Nanobody design against a Thermoplasmata DUF541 domain

A helix face that mixes greasy and polar side chains sets a binder two chemical tasks: covering the hydrocarbon, and supplying partners for the polar groups that lose their water in the process. The site on this DUF541 domain-containing protein from Thermoplasmata was such a face, bordered by a loop and a strand, and the binder was a 114-residue nanobody (VHH). All structures and binding outcomes here were computed, and none was checked by experiment.

Target sequence: MDKTITVTGSGTAYATPDAAVVNGEIIGTVADYSEAVRSSAEALTSIRKSIGEAGFDMDDLKTTNFSVDTVYKNGSAGTAEFAGYRYMHGISITTDADGESLGRLLQALTSCSQAPEFRVSYIVRDPSEPMREARQAAVKDAKHRARELALAADVKLGGIVSISYASNNCSVSPRARMFSAMAVDAVPKDAEFHDSVTIQWEII

Starting nanobody: QVQLQESGGGLVQAGGSLRLSCAASGSVFSKSLMGWYRQAPGKQREFVAISISGLIIYAGSVKGRFTISRDNAKNTVYLQMNSLEPEDTAVYYCNVATKRGSYWGQGTQVTVSA

Here is the predicted structure of the unmutated complex.
Amino acid sequence: MDKTITVTGSGTAYATPDAAVVNGEIIGTVADYSEAVRSSAEALTSIRKSIGEAGFDMDDLKTTNFSVDTVYKNGSAGTAEFAGYRYMHGISITTDADGESLGRLLQALTSCSQAPEFRVSYIVRDPSEPMREARQAAVKDAKHRARELALAADVKLGGIVSISYASNNCSVSPRARMFSAMAVDAVPKDAEFHDSVTIQWEII
Amino acid sequence: QVQLQESGGGLVQAGGSLRLSCAASGSVFSKSLMGWYRQAPGKQREFVAISISGLIIYAGSVKGRFTISRDNAKNTVYLQMNSLEPEDTAVYYCNVATKRGSYWGQGTQVTVSA
């Protein structure tokens, strides 16, 4: 049986967000189900028109989900009475992270008659370089740890036996802003990219 | 309907400070977008700052020098302008965006001399 050292290395890289994603929900309550679909479509059309007038591409507004739930209200003697259908239509649009672009978009969204409730997240459009850097750092960390272990154990590292890496090992810490009672300057923090790798060496 | 009245403009030397106020009459919710825009002679109106539901956004040219704040009890938005430069010379407009539409004030002149 071969003697081995197995280590997991981790690495981190950073990148400055260059885009903002506005995720919103169009919400309304109507008397019947088919009316929910029509009302949601009318609201979406209004929102698209508003962002188009503000200089955005209307086709950049994407639908993310759609749901309809039954709503009840208190009736006579405390009974529940049917109050309609509540629709929730998720939308998303991405713009440049600068204040001028995001401010123009938010003004357009809030000026619609059925303005969505929204949140803003800052992202890196192309994460390939920071993800590569994090992966390289993870490999270097694994090699360093293996050398430390070999030295402490009074053995020598041999060849690499295996490298184990899952396709979803790299993670990113996205910055999302939820609206709150406290006013906060929306300055994007660097996105943090984490990766890990497990490497097995022979020892001599 | 919403009517807006700006005040606090004037003439100031470079490096100086001014505080703009915009009082809104009518119904304004604490979640409405309130903000400041400016227009220099011969230029298009440009974004300065907005405040909506605790989110504050500045134009890059004023970030770190200008501060937006609001007093929802008084339906008033403020713009504290520090370290003023001649390039900040413009008419400053207050904006409120609601579900019923976007409302603008008449503007207040800010002039920054070298």

Residues are numbered sequentially along each chain, without an antibody numbering scheme. Every edit was to the binder, and each step was compared with the parent sequence, meaning the best design up to that point.

In the starting model, the binder's Leu33, Phe47, Ile50 and Ile57 covered the target helix between Gly99 and Thr110. The binder's Tyr37, Asn95 and Ser102 all hydrogen-bonded to target Gln107. CDR2 also reached a second stretch of the target, around Arg177 to Ala186, partly through backbone hydrogen bonds.

After p.Lys99Arg, the first step, the binder was predicted to bind about as before. The CDR3 lysine had rested against Ser113 in the target loop, whereas arginine lay against Ala115 and hydrogen-bonded to its backbone. Elsewhere, binder Leu55 gained contact with target Val120 and binder Ser53 lost its packing against target Phe179. These exchanges may have roughly cancelled, and the edit was not kept.

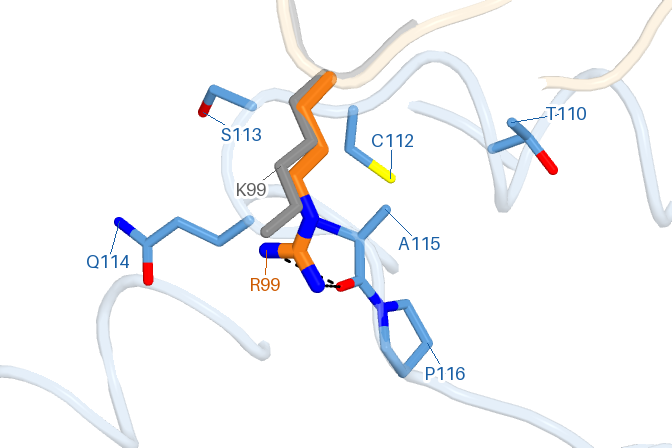
The p.Lys99Arg edit beside target Ser113 and Ala115, with the old side chain in gray, the new one in orange and target residues in blue. These views use one predicted model apiece and draw its polar contacts as dashes; the text follows the consensus of the predictions, so the two can differ.

In step 2, p.Leu55Glu/p.Ala97Phe/p.Lys99Leu/p.Ser102Gly was a large predicted loss for binding. The variant could not be placed reliably on the target, so only the old contacts offered clues. In CDR2, a charge replaced a leucine that had lain against target Arg177 and Phe179. In CDR3, a bulky ring replaced the alanine next to target Thr110, leucine replaced the lysine at target Ser113, and the hydroxyl that bonded to target Gln107 disappeared. Any of these could have contributed.

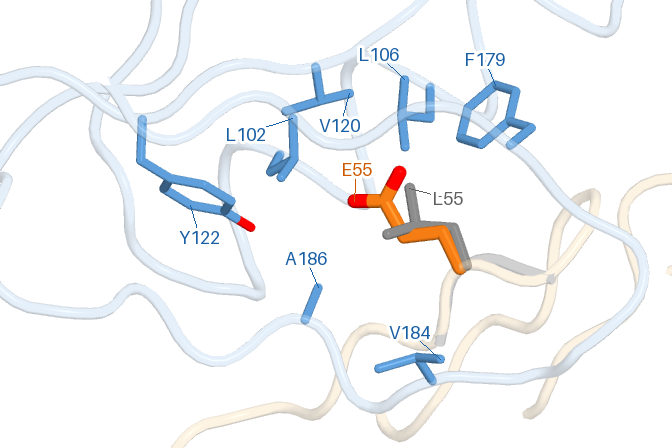
The p.Leu55Glu edit, overlaid on the parent pose, near target Val120, Phe179 and Val184.

Step 3, p.Ser53Asp/p.Gly54Phe/p.Ile56Leu, when placed in the parent sequence, shifted predicted binding very unfavorably. All three original CDR2 residues had made backbone hydrogen bonds, Ser53 to target Ser180, Gly54 to Val184, and Ile56 to Val184 and Ala186. Such pairing depends on loop shape, which replacing a glycine can disturb, but the variant gave no trustworthy complex in which to check this.

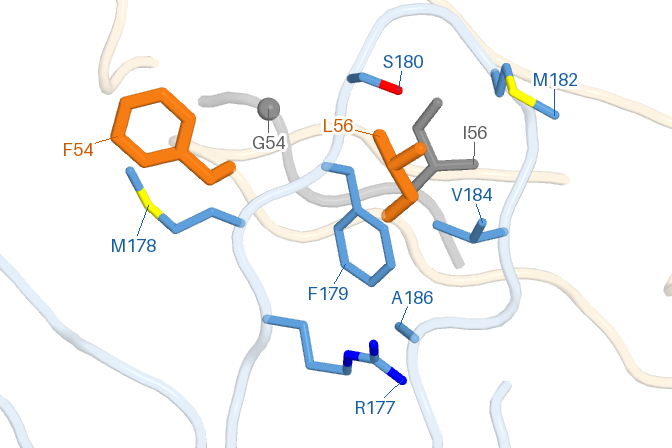
The p.Ile56Leu and p.Gly54Phe edits with target Phe179, Ser180, Val184 and Ala186.

With p.Gly101Asn made in step 4, the binder was expected to bind the target far worse. This CDR3 glycine had only grazed target Ser111, so lost contacts did not explain why the modelled binding mode became uncertain. The loop may have needed glycine's backbone freedom, or lacked room for a side chain.

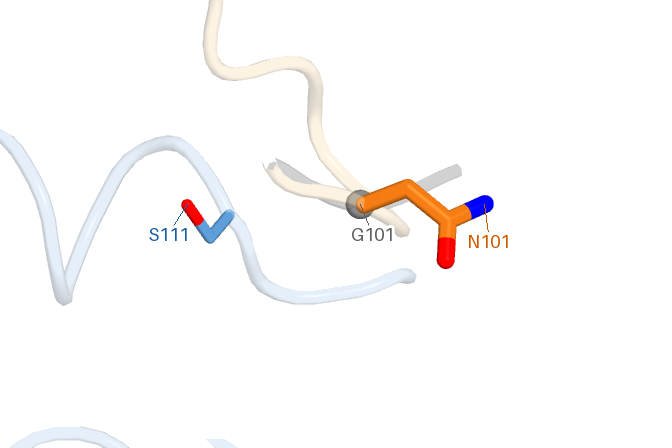
The p.Gly101Asn edit, overlaid on the parent pose, beside target Ser111.

Should p.Thr98Asn be adopted, the prediction for step 5 ran, the target would be held more tightly. Both threonine and asparagine at this CDR3 position merely brushed target Thr110 and Ser111, and binder Ser53 lost its packing against target Phe179. The contacts did not account for the gain, though an effect on loop conformation was possible. This variant became the parent sequence.

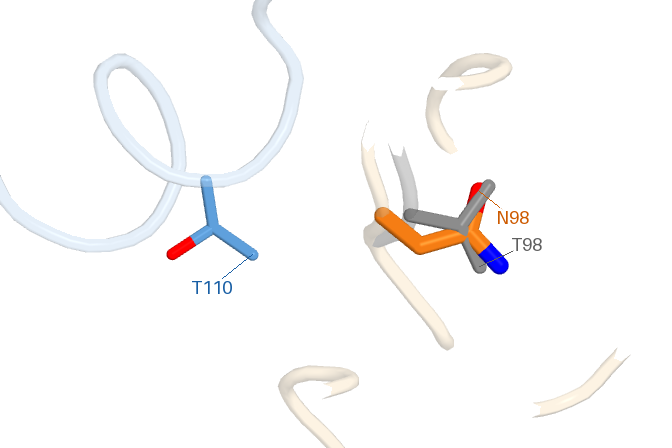
The p.Thr98Asn edit next to target Thr110.

The p.Leu33Thr/p.Ser53Lys/p.Tyr58Gly variant of step 6 was computed to leave the binder less able to bind. Leu33 in CDR1 had spanned target Leu106, Gln107 and Thr110, but the shorter threonine reached only Thr110. Target Leu106 also lost binder Ile50, while gaining Ile57. Lys53 formed a new salt bridge with target Glu117, and position 58 stayed at the fringe of target Gly99. Thinner cover of the helix, or the loss of the tyrosine's support within the binder, may have outweighed the charge pair.

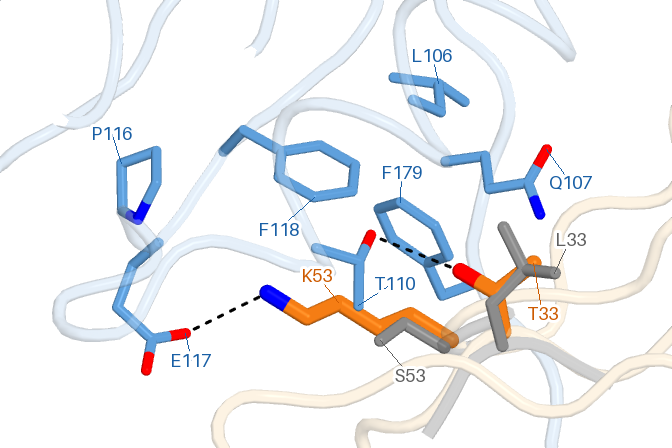
The p.Leu33Thr and p.Ser53Lys edits with target Leu106, Gln107, Thr110 and Glu117.

After p.Leu33Asn/p.Ile50Met/p.Gly54Ala/p.Ile57Leu in step 7, the binder was predicted to bind much more loosely, with no dependable placement. Besides adding a methyl group at Gly54, this step changed three residues covering the helix: Leu33, Ile50 over target Gly103 and Leu106, and Ile57 over target Gly99 and Leu102. Helix glycines leave shallow hollows that may be sensitive to side-chain shape, but the four effects could not be separated.

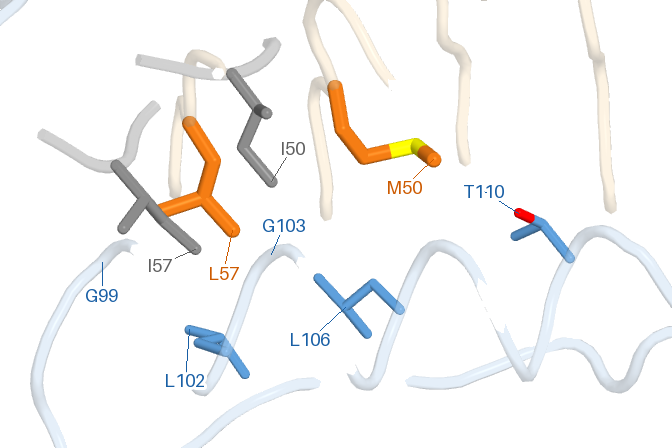
The p.Ile57Leu and p.Ile50Met edits facing target Gly99, Leu102, Gly103 and Leu106.

In step 8, p.Leu33Asp alone was a severe loss for modelled binding, and no convincing complex emerged. Aspartate is shaped much like leucine but is costly to remove from water, and target Leu106, Gln107 and Thr110 offered no opposite charge. The result suggested that this spot called for a nonpolar side chain.

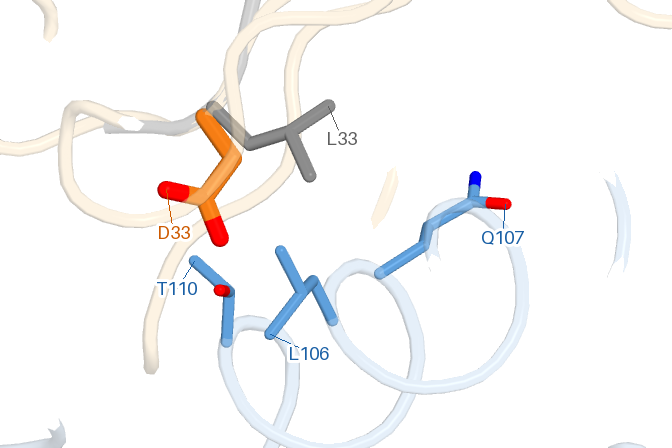
The p.Leu33Asp edit, overlaid on the parent pose, against target Leu106, Gln107 and Thr110.

Step 9, p.Leu33Arg/p.Ile52Val/p.Ser102Leu, shifted predicted binding sharply for the worse and left the binder's position unresolved. It put a long cation on the same uncharged patch, shortened the isoleucine that touched target Thr110 and Phe118, and removed a hydrogen-bond partner of target Gln107. The arginine was a plausible cause given step 8, though it was not tested alone.

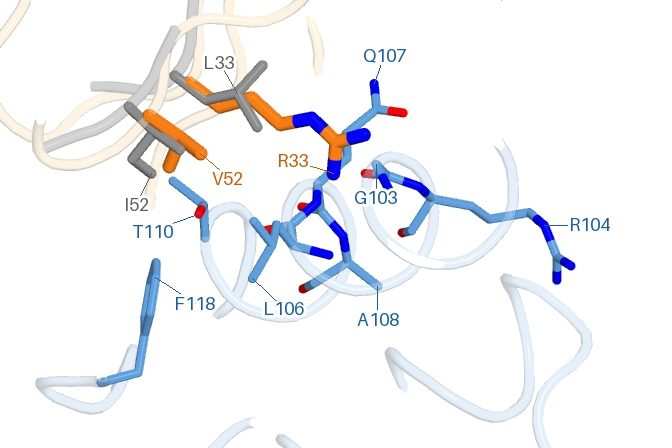
The p.Leu33Arg and p.Ile52Val edits, overlaid on the parent pose, near target Leu106, Gln107, Thr110 and Phe118.

With p.Ile52Val/p.Asn95Ser/p.Lys99Arg made in step 10, the binder was expected to bind better. Val52 kept target Phe118 but let go of Thr110, and Ser95 preserved the hydrogen bond to target Gln107. Arg99 traded the lysine's backbone bond with target Thr110 for one with Ser113, and also bonded to the backbone of Ser113 and Ala115. Binder Tyr37 and Ala59 gained packing against target Gln107 and Glu100 respectively, while Leu33 slipped off target Leu106.

Guanidinium groups suit exposed backbone carbonyls, but the same arginine edit had been neutral in step 1, so any benefit probably depended on its surroundings. All three edits passed into the parent sequence.

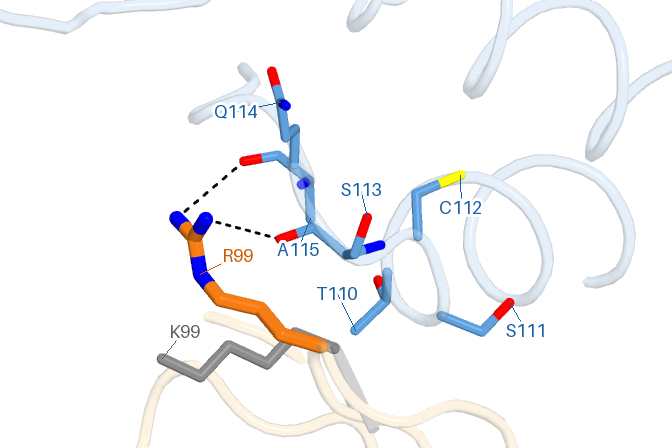
The p.Lys99Arg edit along the target loop at Ser113, Gln114 and Ala115.

Should p.Ile50Asp/p.Val52Ile/p.Ser53Tyr/p.Gly54Leu be adopted, step 11 predicted, the target would be held far more weakly. No reliable pose was found. Isoleucine at position 52 had worked in earlier parents, making it the least likely cause. Stronger suspects were the carboxylate introduced over target Gly103 and Leu106, and the two bulky residues where serine and glycine had just skimmed target Met178.

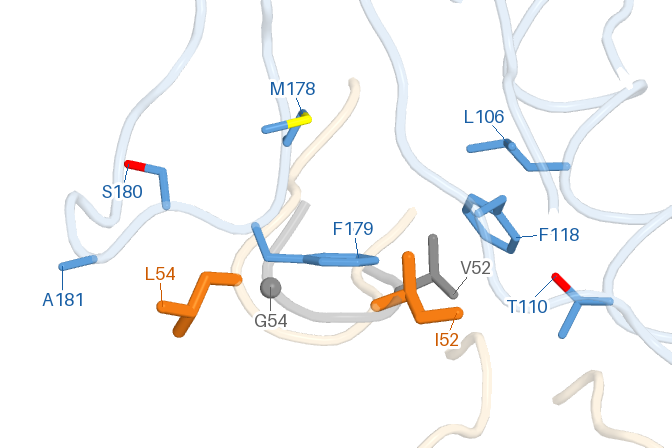
The p.Val52Ile and p.Gly54Leu edits near target Phe118, Met178 and Phe179.

The p.Leu55Pro variant of step 12 was computed to be much less able to bind, and its placement was uncertain. The leucine had made a hydrophobic contact with target Val120. Proline has less reach, lacks a backbone NH and restricts the chain, so it could have both removed that contact and distorted CDR2.

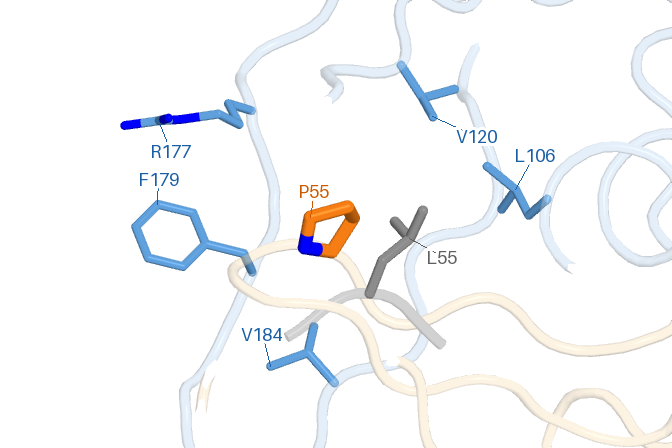
The p.Leu55Pro edit with target Leu106, Val120 and Phe179.

After p.Ile50Val/p.Gly54Ser/p.Tyr58Trp in step 13, the binder was predicted to bind more loosely. Valine lost the isoleucine's contact with target Leu106 and hardly reached Gly103, while Ser54 made no lasting contact. Trp58 gained a hydrogen bond to the backbone of target Val184, and Leu33 regained Leu106. However, binder Ala59 and Gly60 both parted from target Glu100, and Ile56 from target Ala183. A poorer seat on the helix was a reasonable, unproven explanation.

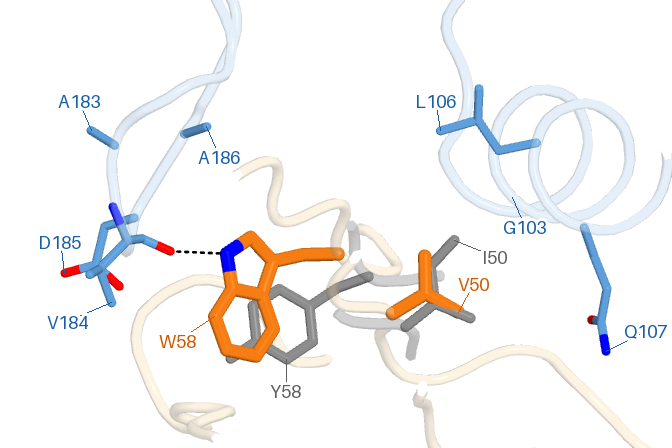
The p.Tyr58Trp and p.Ile50Val edits with target Gly103, Leu106 and Val184.

In step 14, p.Phe29Ser/p.Ser53Arg/p.Ile56Glu/p.Ile57Val was a predicted gain for binding. Where serine had barely met target Met178, Arg53 lay against Glu117 and Phe118 and formed a salt bridge with Glu117. Val57 still covered target Gly99 and Leu102, Glu56 gave up the contact with target Ala183, and position 29 had no steady contact in either form. Binder Leu33 regained target Leu106 and Arg99 settled against Ala115, while Val52 left target Phe118 and Lys63 lost its salt bridge to target Asp185.

Arginine's pairing of charge with a long packing surface may have helped, but it was not isolated, and lysine had made the same salt bridge in the weaker variant of step 6. All four edits were carried forward.

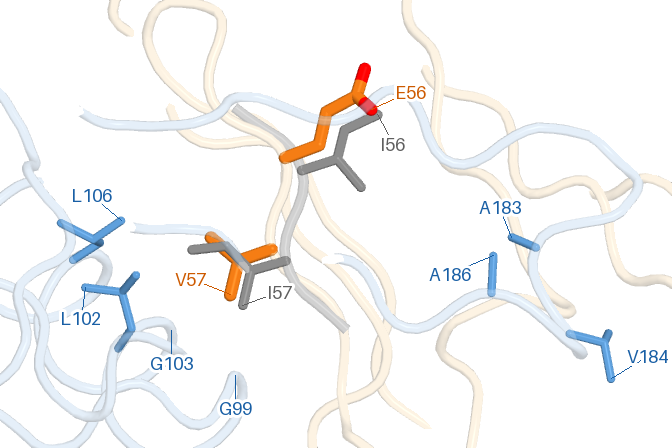
The p.Ile57Val and p.Ile56Glu edits near target Gly99, Leu102 and Ala183.

Step 15, p.Leu33Gln/p.Arg53Leu/p.Ala97Gln/p.Arg99His, when placed in the parent sequence, shifted predicted binding very unfavorably and yielded no credible pose. It made position 33 polar, removed the arginine paired with target Glu117, enlarged the alanine against target Ser111, and shortened the side chain that reached the backbone of target Ala115. With so many contacts disturbed, no single cause could be assigned.

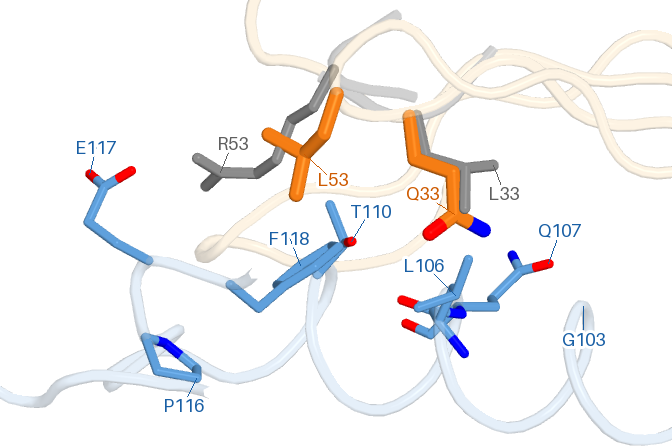
The p.Arg53Leu and p.Leu33Gln edits, overlaid on the parent pose, near target Leu106, Gln107, Glu117 and Phe118.

The best design overall came from step 14 and carried p.Phe29Ser/p.Ile52Val/p.Ser53Arg/p.Ile56Glu/p.Ile57Val/p.Asn95Ser/p.Thr98Asn/p.Lys99Arg. It was predicted to bind far better than the starting nanobody, although confidence in its interface was only moderate.

Final nanobody: QVQLQESGGGLVQAGGSLRLSCAASGSVSSKSLMGWYRQAPGKQREFVAISVRGLEVYAGSVKGRFTISRDNAKNTVYLQMNSLEPEDTAVYYCSVANRRGSYWGQGTQVTVSA

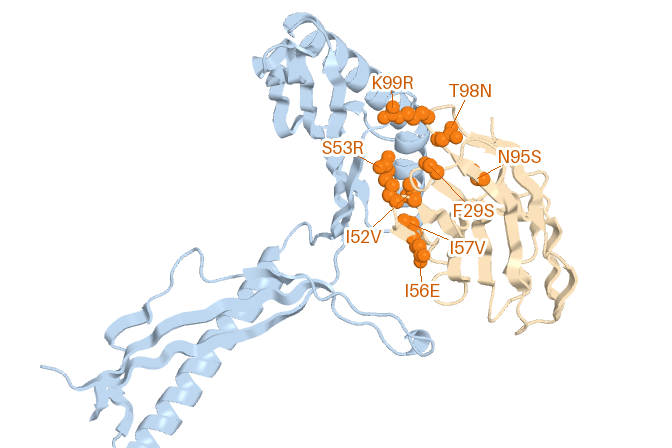
The whole final complex, with the target in pale blue, the binder in pale orange and side chains that differ from the start as orange spheres.

The predictions favored nonpolar cover for the target helix: binder Leu33 over Leu106, Gln107 and Thr110, Ile50 over Gly103 and Leu106, and Phe47 and Val57 toward Gly99. Binder Leu55 extended this cover to target Val120, and a small Ala97 sat against target Ser111. Polar partners completed the fit, with binder Tyr37 and Ser102 bonding to target Gln107 and the Gly60 backbone to target Glu100. At the edge, the best model placed binder Arg53 and Lys31 at target Glu117, and Arg99 at the backbone of target Ala115. The early contacts with target Arg177 to Ala186 had largely faded and appeared dispensable.

The clearest things to avoid, each tested alone, were aspartate at binder position 33, proline at 55 and asparagine in place of Gly101. Every other replacement of Leu33, and every replacement of Ile50 or Gly54, also came with weaker predicted binding, but only alongside other edits, so the case for keeping those residues was more tentative.